# Side-chain swaps in a minibinder against a histidine kinase/HSP90-like ATPase domain

The surface this binder covers is mostly helical, with exposed aromatic and aliphatic side chains bordered by arginines and glutamates. It belongs to a histidine kinase/HSP90-like ATPase domain-containing protein from Catellatospora methionotrophica.

Target sequence: MSSANLQFSVPAGGQGVRAARDAISAAVRQWGFTDPGWVYEICAVTTELVNNAVCHGGGCRGVALSADDASVTVHVTDSSPAEPRQRPGAYGLAIVAAFARAFDTTRLPAGKRVWATMRPCPAIRA

The starting minibinder, 63 residues long: MSEEEFERLIELLEDQPLSLPEIERQAERVVERLRESGLVSDESLERFKRMLSEMLERKRREQ

Predicted complex (target, then binder):
């Protein structure tokens, strides 16, 4: 049982979202979180969090993963201290709420951090 | 939820190295989790289900 961490920057645009998704998938599999349904769900959460940062948050300042024995938390930091536009469902929060066990947002001086903790992975160290 | 969000979910399903039965199971799971969240209208869920059904039918014909 060891903690694992990943941190990286995301380029602007939809290509960066795909890159973040692929990096997350590779990292969690390498850490032993290999259940295909679970991997799908964390990839979906990551996609929406990064897309929100890129498209609505003034850009993605970074993505981080932290893992423990049972699950993984995704952290996404953006650059927008304010949110000038509102659209129901446009920010992917329903997807995050559907797949994560918990999520919340922390305001920062120059942006915000959104984190989402996934449900336990069924096949950890199977 | 926007159609773009639904399209991303479906694209992610198609992009996974999953068998068709696994894709079907995951699709049902996605619908159920969206409903349980309480943040997606019944109208939006029905639209998503139709998009999923179209994708699954396409996959079955390719099989």
């Amino acid at each position: 049982m060891s903690s694992a961490n990943l941190q990286f920057s995301v380029p602007a645009g939809g290509q960066g979202v795909r890159a973040a998704r692929d990096a997350i998938s590779a990292a969690v599999r390498q850490w032993g979180f290999t259940d295909p349904g679970w991997v799908y769900e964390i990839c979906a959460v990551t996609t929406e969090l990064v897309n929100n940062a890129v498209c609505h948050g003034g850009g993605c300042r970074g993505v981080a993963l932290s893992a423990d024995d049972a699950s993984v938390t995704v952290h996404v930091t953006d650059s927008s201290p304010a949110e000038p536009r509102q659209r129901p469902g446009a920010y992917g929060l329903a997807i995050v709420a559907a797949f994560a066990r918990a999520f919340d947002t922390t305001r920062l001086p120059a942006g915000k951090r959104v984190w989402a903790t996934m449900r336990p992975c069924p096949a950890i160290r199977a | 939820m926007s159609e773009e969000e639904f399209e991303r979910l479906i694209e992610l399903l198609e992009d996974q190295p999953l068998s068709l039965p696994e894709i079907e199971r995951q699709a049902e799971r996605v619908v159920e989790r969206l409903r349980e969240s309480g943040l997606v209208s019944d109208e939006s869920l029905e639209r998503f289900k139709r998009m999923l059904s179209e994708m699954l039918e396409r996959k079955r014909r390719e099989q």

All structures and binding outcomes here are computed, and none has been checked by experiment. Each trial makes its swaps on the template, meaning the best design so far.

## Trial 1: leucine 12 to alanine, valine 30 to phenylalanine

Leu12, on the binder's first helix, lies against target Arg21, Tyr40, Cys43 and Ala44. Val30, on its second, also meets Tyr40. One would expect this variant to bind more weakly than the template.

Ala12 retains only Arg21, while Phe30 adds target Ala44 and Phe99. The new ring probably cannot repay the packing lost with leucine, though the two effects are not separated.

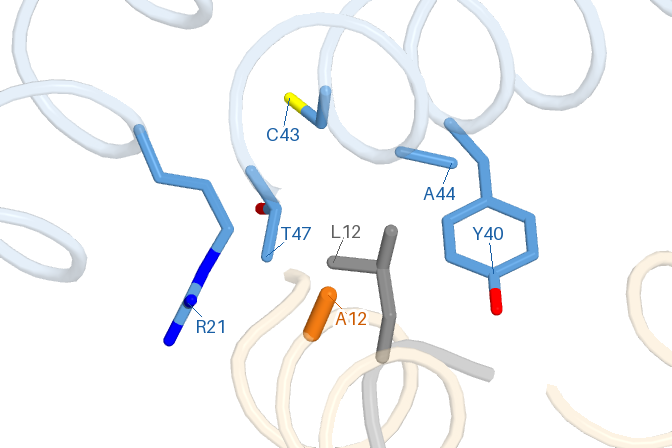
Leucine 12 to alanine, with the old side chain gray, the new one orange, and target Arg21, Tyr40, Cys43 and Ala44 blue. Here and below, any dashes link polar atoms that lie close in one sampled model; the description keeps to bonds found in a majority of the models.

## Trial 2: leucine 9 to phenylalanine

Binder Leu9 nestles among target Tyr40, Ile95 and Phe99, its backbone hydrogen-bonded to Tyr40. For predicted binding, the swap is strongly detrimental.

The model finds no reliable placement for the binder. A rigid ring may fit poorly where a branched aliphatic chain sat.

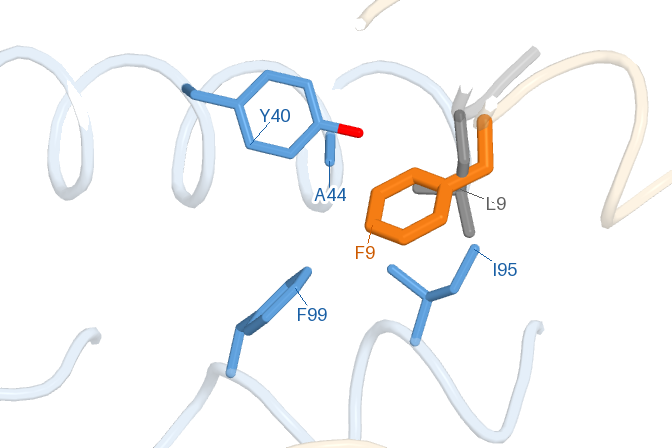
Leucine 9 to phenylalanine, with target Tyr40, Ile95 and Phe99.

## Trial 3: arginine 33 to lysine, leucine 34 to methionine

Binder Arg33 forms a salt bridge with target Glu41 and touches Ala98, Phe99 and Arg119, while its neighbor Leu34 grazes Ala98. Applied to this binder, the pair is predicted to be roughly neutral, and is not kept.

Lys33 preserves the bridge and the Phe99 contact, and Met34 stays marginal. Retaining a long, positive side chain may be enough here.

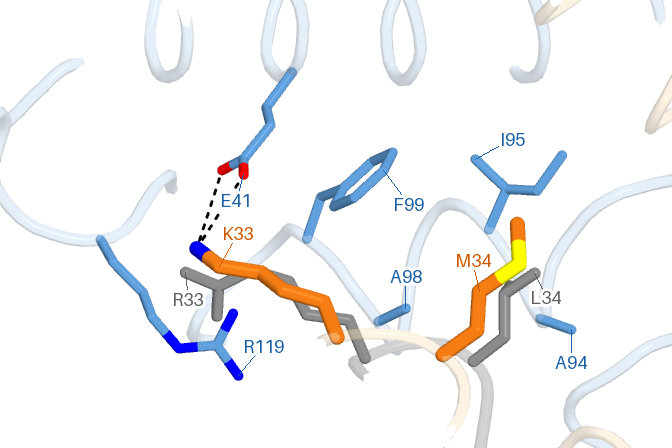
Arginine 33 to lysine and leucine 34 to methionine, with target Glu41, Ala98 and Phe99.

## Trial 4: leucine 13 to tryptophan, arginine 29 to serine

Binder Leu13 rests on target Tyr40, and binder Arg29 pairs with target Glu41. Think of these swaps as a downgrade to predicted binding.

Trp13 still reaches Tyr40, but Ser29 makes no lasting contact, and binder Val30 leaves Tyr40. The lost salt bridge, the bulky indole or both could be responsible.

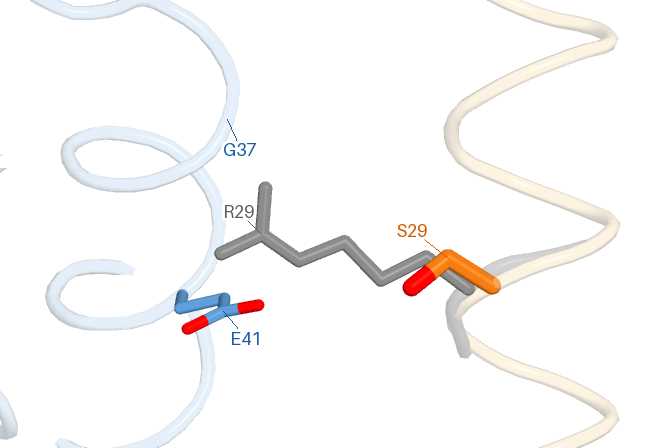
Arginine 29 to serine, with target Gly37 and Glu41.

## Trial 5: glutamine 16 to asparagine

Gln16 ends the binder's first helix and leans on target Tyr40. In the model, the asparagine form performs far worse than the template.

Asn16 still touches Tyr40, but the binder shifts, and its backbone hydrogen bond to that tyrosine passes from Leu9 to Leu12. Removing one methylene apparently changes how the helix is seated.

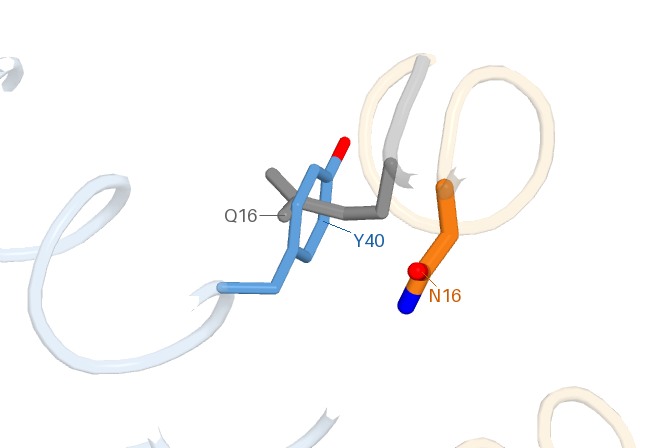
Glutamine 16 to asparagine beside target Tyr40, with the old binder overlaid on the new pose.

## Trial 6: aspartate 15 to glutamate, glutamine 26 to arginine

Binder Asp15 forms salt bridges with target Arg18 and Arg21, and binder Gln26 touches target Tyr40. One would expect this variant to bind far more weakly than the template.

No dependable pose emerges. The longer acid might misalign the bridges, or arginine might crowd Tyr40, but neither swap is tried alone.

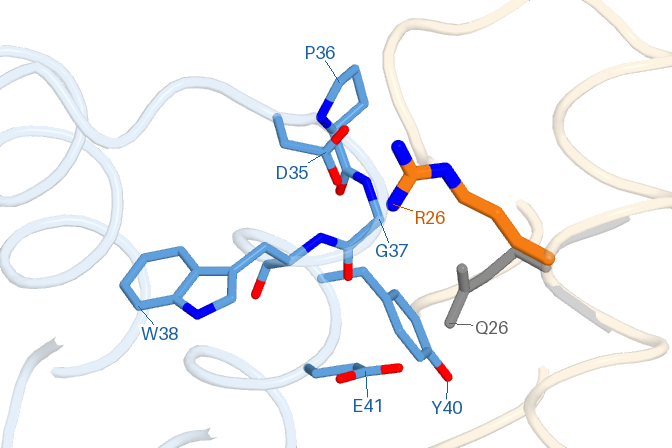
Glutamine 26 to arginine, overlaid on the earlier pose, with target Asp35, Tyr40 and Glu41.

## Trial 7: leucine 13 to glutamine

Binder Leu13 supplies part of the nonpolar cover over target Tyr40. For modeled binding, this swap is severely detrimental.

The binder's position becomes uncertain. A likely reason is that an amide is costly to strip of water and replaces leucine poorly against an aromatic ring.

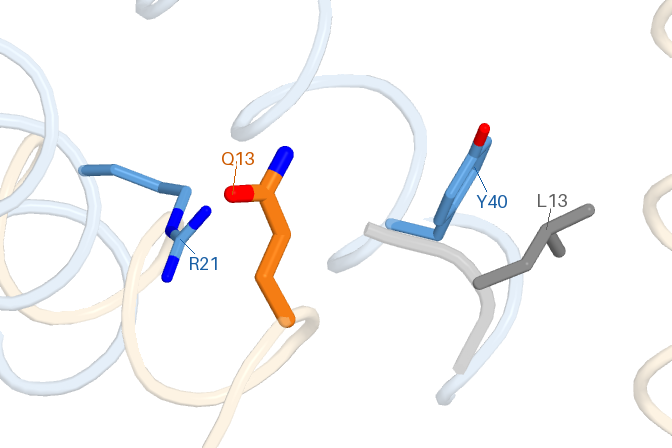
Leucine 13 to glutamine, overlaid on the earlier pose, with target Arg21 and Tyr40.

## Trial 8: leucine 9 to tyrosine, leucine 12 to aspartate

Both binder leucines touch target Tyr40, with Leu9 extending toward Ile95 and Leu12 toward Cys43 and Ala44. Together, the swaps are predicted to be very damaging to binding.

Tyr9 keeps the old contacts. Asp12 gives up its packing for a salt bridge to target Arg21, which binder Asp15 then loses. The binder seems to sacrifice hydrophobic contact merely to relocate a bridge, although the tyrosine may also hurt.

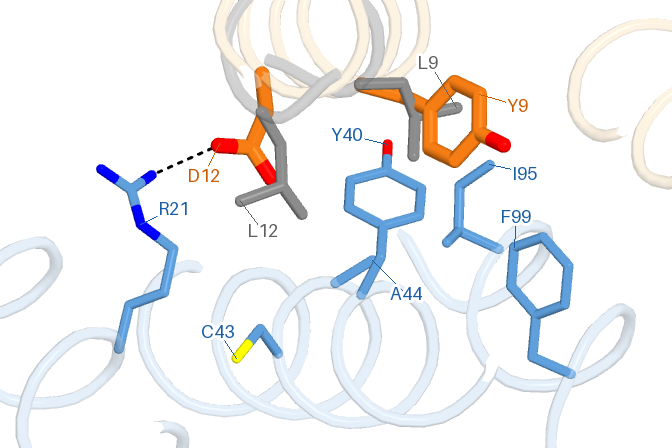
Leucine 9 to tyrosine and leucine 12 to aspartate, with target Arg21, Tyr40 and Ile95.

## Trial 9: glutamate 5 to glutamine, leucine 52 to histidine

Binder Glu5 touches target Gly92 and Ile95, hydrogen-bonds to the Gly92 backbone and sits near the like-charged Glu48. Leu52, on the binder's third helix, has no regular target partner. Think of this pair as about neutral for predicted binding; the template stands.

Gln5 keeps only Ile95, and His52 remains unengaged. Relief from charge repulsion may offset the lost hydrogen bond.

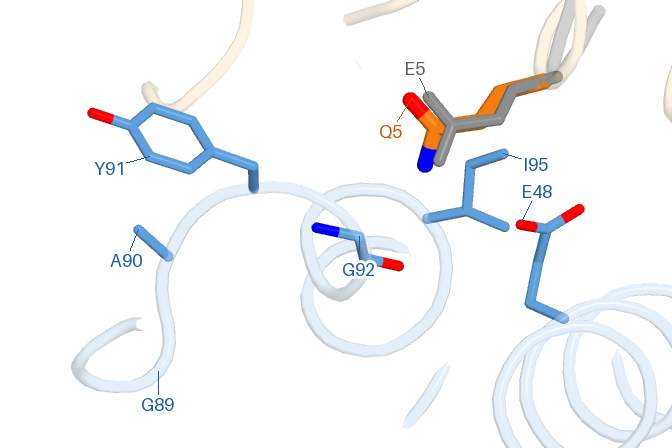
Glutamate 5 to glutamine, with target Glu48, Gly92 and Ile95.

## Trial 10: leucine 9 to valine, leucine 12 to tyrosine

These binder leucines lie a helical turn apart, spanning target Tyr40, Ala44 and Ile95. The new form is predicted to perform far worse than the template.

There is no trustworthy pose to inspect. Valine is shorter and less suited to helices, while tyrosine is bulkier, so either could spoil the fit.

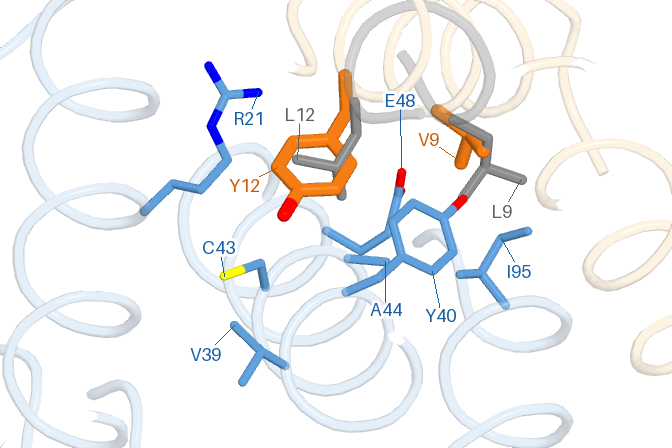
Leucine 9 to valine and leucine 12 to tyrosine, with target Tyr40, Ala44 and Ile95.

## Trial 11: proline 17 to phenylalanine

Pro17 lies in the loop after the binder's first helix, without a persistent target contact. One would expect this variant to bind more tightly, and it becomes the template.

Phe17 makes no lasting contact either, though binder Arg33 gains a hydrogen bond to the backbone of target Phe99. Removing proline may let the loop relax, but the local contacts do not explain the gain.

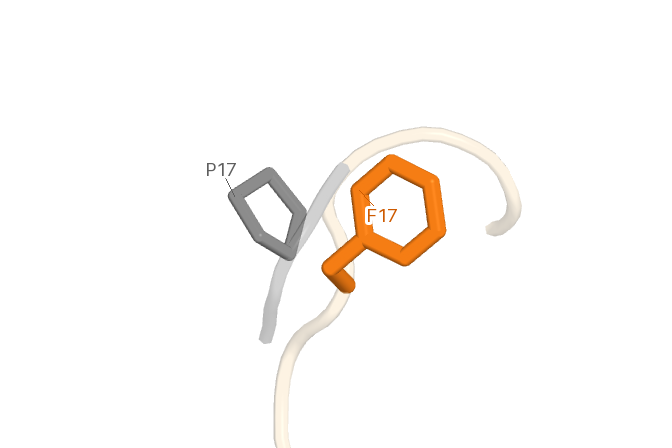
Proline 17 to phenylalanine, with the old binder overlaid on the new pose and no target residue near enough to draw.

## Trial 12: glutamine 16 to methionine

In the template carrying Phe17, binder Gln16 no longer touches the target consistently. For predicted binding, methionine here is strongly detrimental, and is set aside.

The model cannot place this variant with confidence, leaving no contacts to explain the loss.

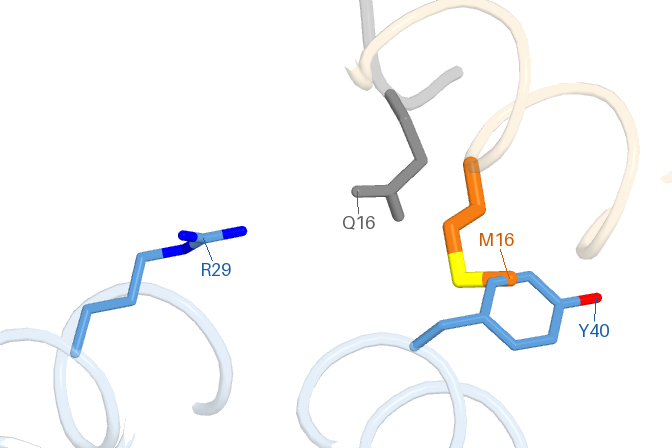
Glutamine 16 to methionine, overlaid on the earlier pose, with target Arg29 and Tyr40.

## Trial 13: arginine 8 to tyrosine

Arg8, on the binder's first helix, forms a salt bridge with target Glu48. Applied to this template, the swap is predicted to weaken binding.

Tyr8 hydrogen-bonds to target Asn51 and lies against Ile95. These contacts seem worth less than the charge pair, perhaps because arginine also eases the repulsion between binder Glu5 and target Glu48.

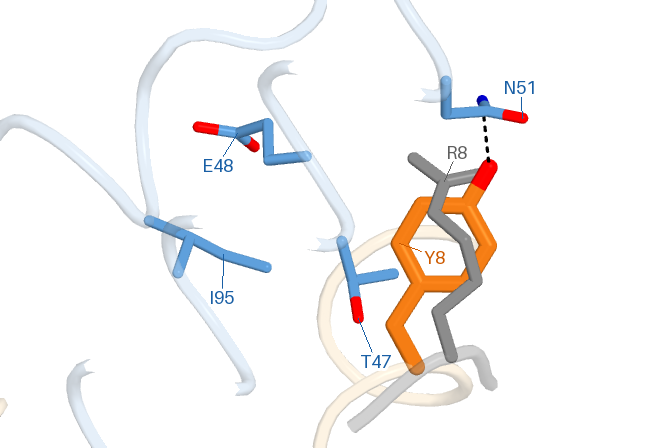
Arginine 8 to tyrosine, with target Glu48, Asn51 and Ile95.

## Trial 14: glutamine 16 to methionine, leucine 39 to glutamate

Binder Gln16 lacks a steady partner, while Leu39, in the loop after the binder's second helix, touches target Ala97. Think of this pair as an upgrade to predicted binding; both swaps join the template.

Met16 settles against target Val39, Tyr40 and Cys43, and Glu39 touches target Ala97 and Ala98. Binder Phe17 now reaches target Pro36 and Tyr40, and binder Arg29 forms a salt bridge with target Asp35.

Methionine alone fares badly on the same template, so Glu39 makes the difference in that setting, though it is never tried by itself. It may favor a seating that lets Met16 and Phe17 extend the nonpolar cover around Tyr40.

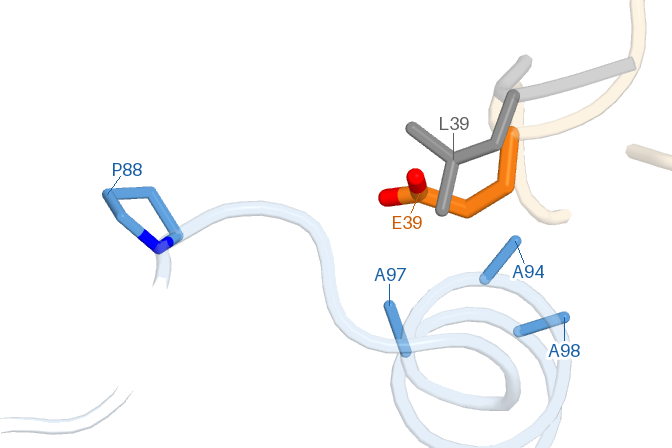
Leucine 39 to glutamate, with target Ala94, Ala97 and Ala98.

## Trial 15: leucine 9 to asparagine

Binder Leu9 now lies against target Tyr40 and Ile95, keeping its backbone bond to the tyrosine. In the model, the asparagine form performs worse than the template.

Asn9 adds a hydrogen bond to Tyr40 but stops packing against it, and binder Arg29 loses its bridge to target Asp35. The polar bond apparently cannot replace leucine's hydrophobic fit.

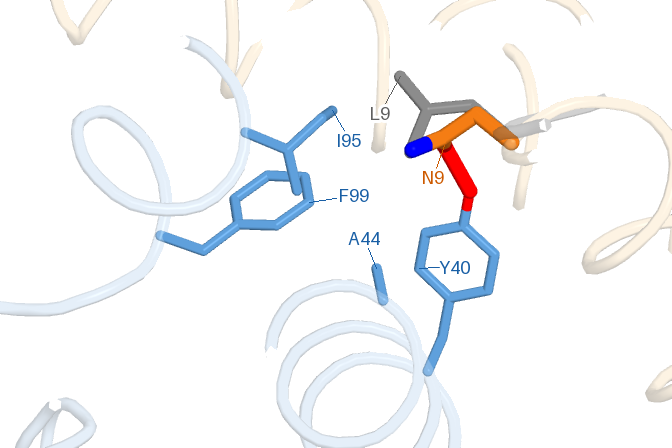
Leucine 9 to asparagine, with target Tyr40, Ile95 and Phe99.

## Trial 16: glutamate 5 to phenylalanine

Binder Glu5 still bonds to the backbone of target Gly92 and touches Ile95, close to Glu48. One would expect this variant to bind about as tightly as the template, which is retained.

Phe5 rests on Gly92 and Ile95, while binder Met1 loses target Ala94 and Ile95. Ring packing and reduced repulsion plausibly balance the lost contacts.

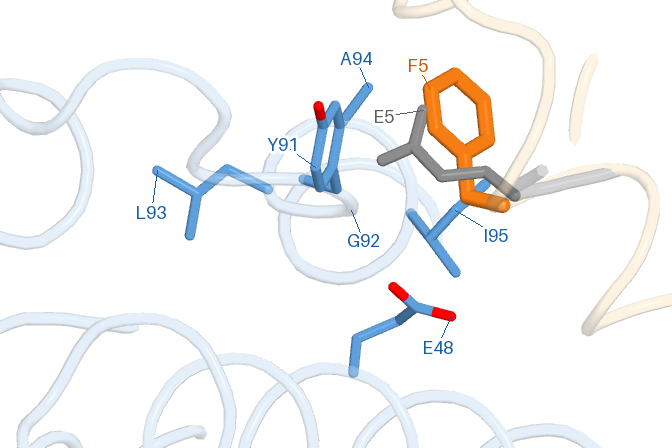
Glutamate 5 to phenylalanine, with target Glu48, Gly92 and Ile95.

## The resulting design and what the target wants

The best design comes from trial 14 and carries glutamine 16 to methionine, proline 17 to phenylalanine and leucine 39 to glutamate. It is predicted to bind far better than the start.

Final sequence: MSEEEFERLIELLEDMFLSLPEIERQAERVVERLRESGEVSDESLERFKRMLSEMLERKRREQ

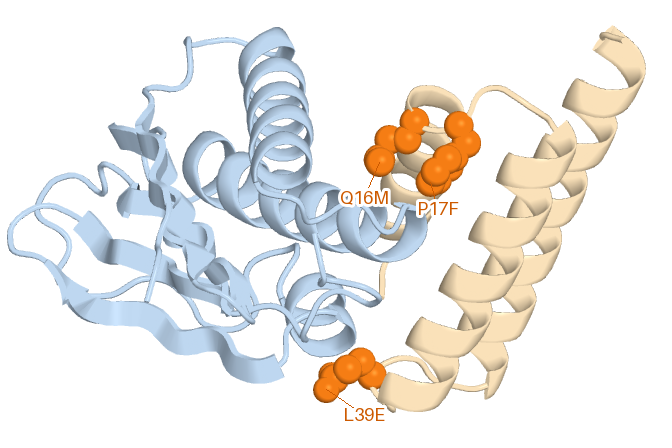
The whole final complex, with the target pale blue, the binder pale orange and the side chains that differ from the start as orange spheres.

The predictions favor a close-fitting hydrophobic collar around target Tyr40, built on binder leucines 9, 12 and 13 and supported by Val30. Every variant that replaces one of those leucines loses ground, whether with a smaller, aromatic or polar residue, although position 12 is only changed in pairs. Met16 and Phe17 extend the collar when binder Glu39 is present, so these three are best kept together. Without Glu39, both swaps tried at position 16 are costly.

Around the rim, the models favor complementary charges: binder Arg8 against target Glu48, binder Asp15 against target Arg18 and Arg21, binder Arg29 near target Asp35 or Glu41, and arginine or lysine at binder position 33 against Glu41. Binder position 5 accepts acidic, amide or aromatic side chains. Above all, the predictions argue against trading a fitted leucine or an established salt bridge for an extra hydrogen bond or a larger ring.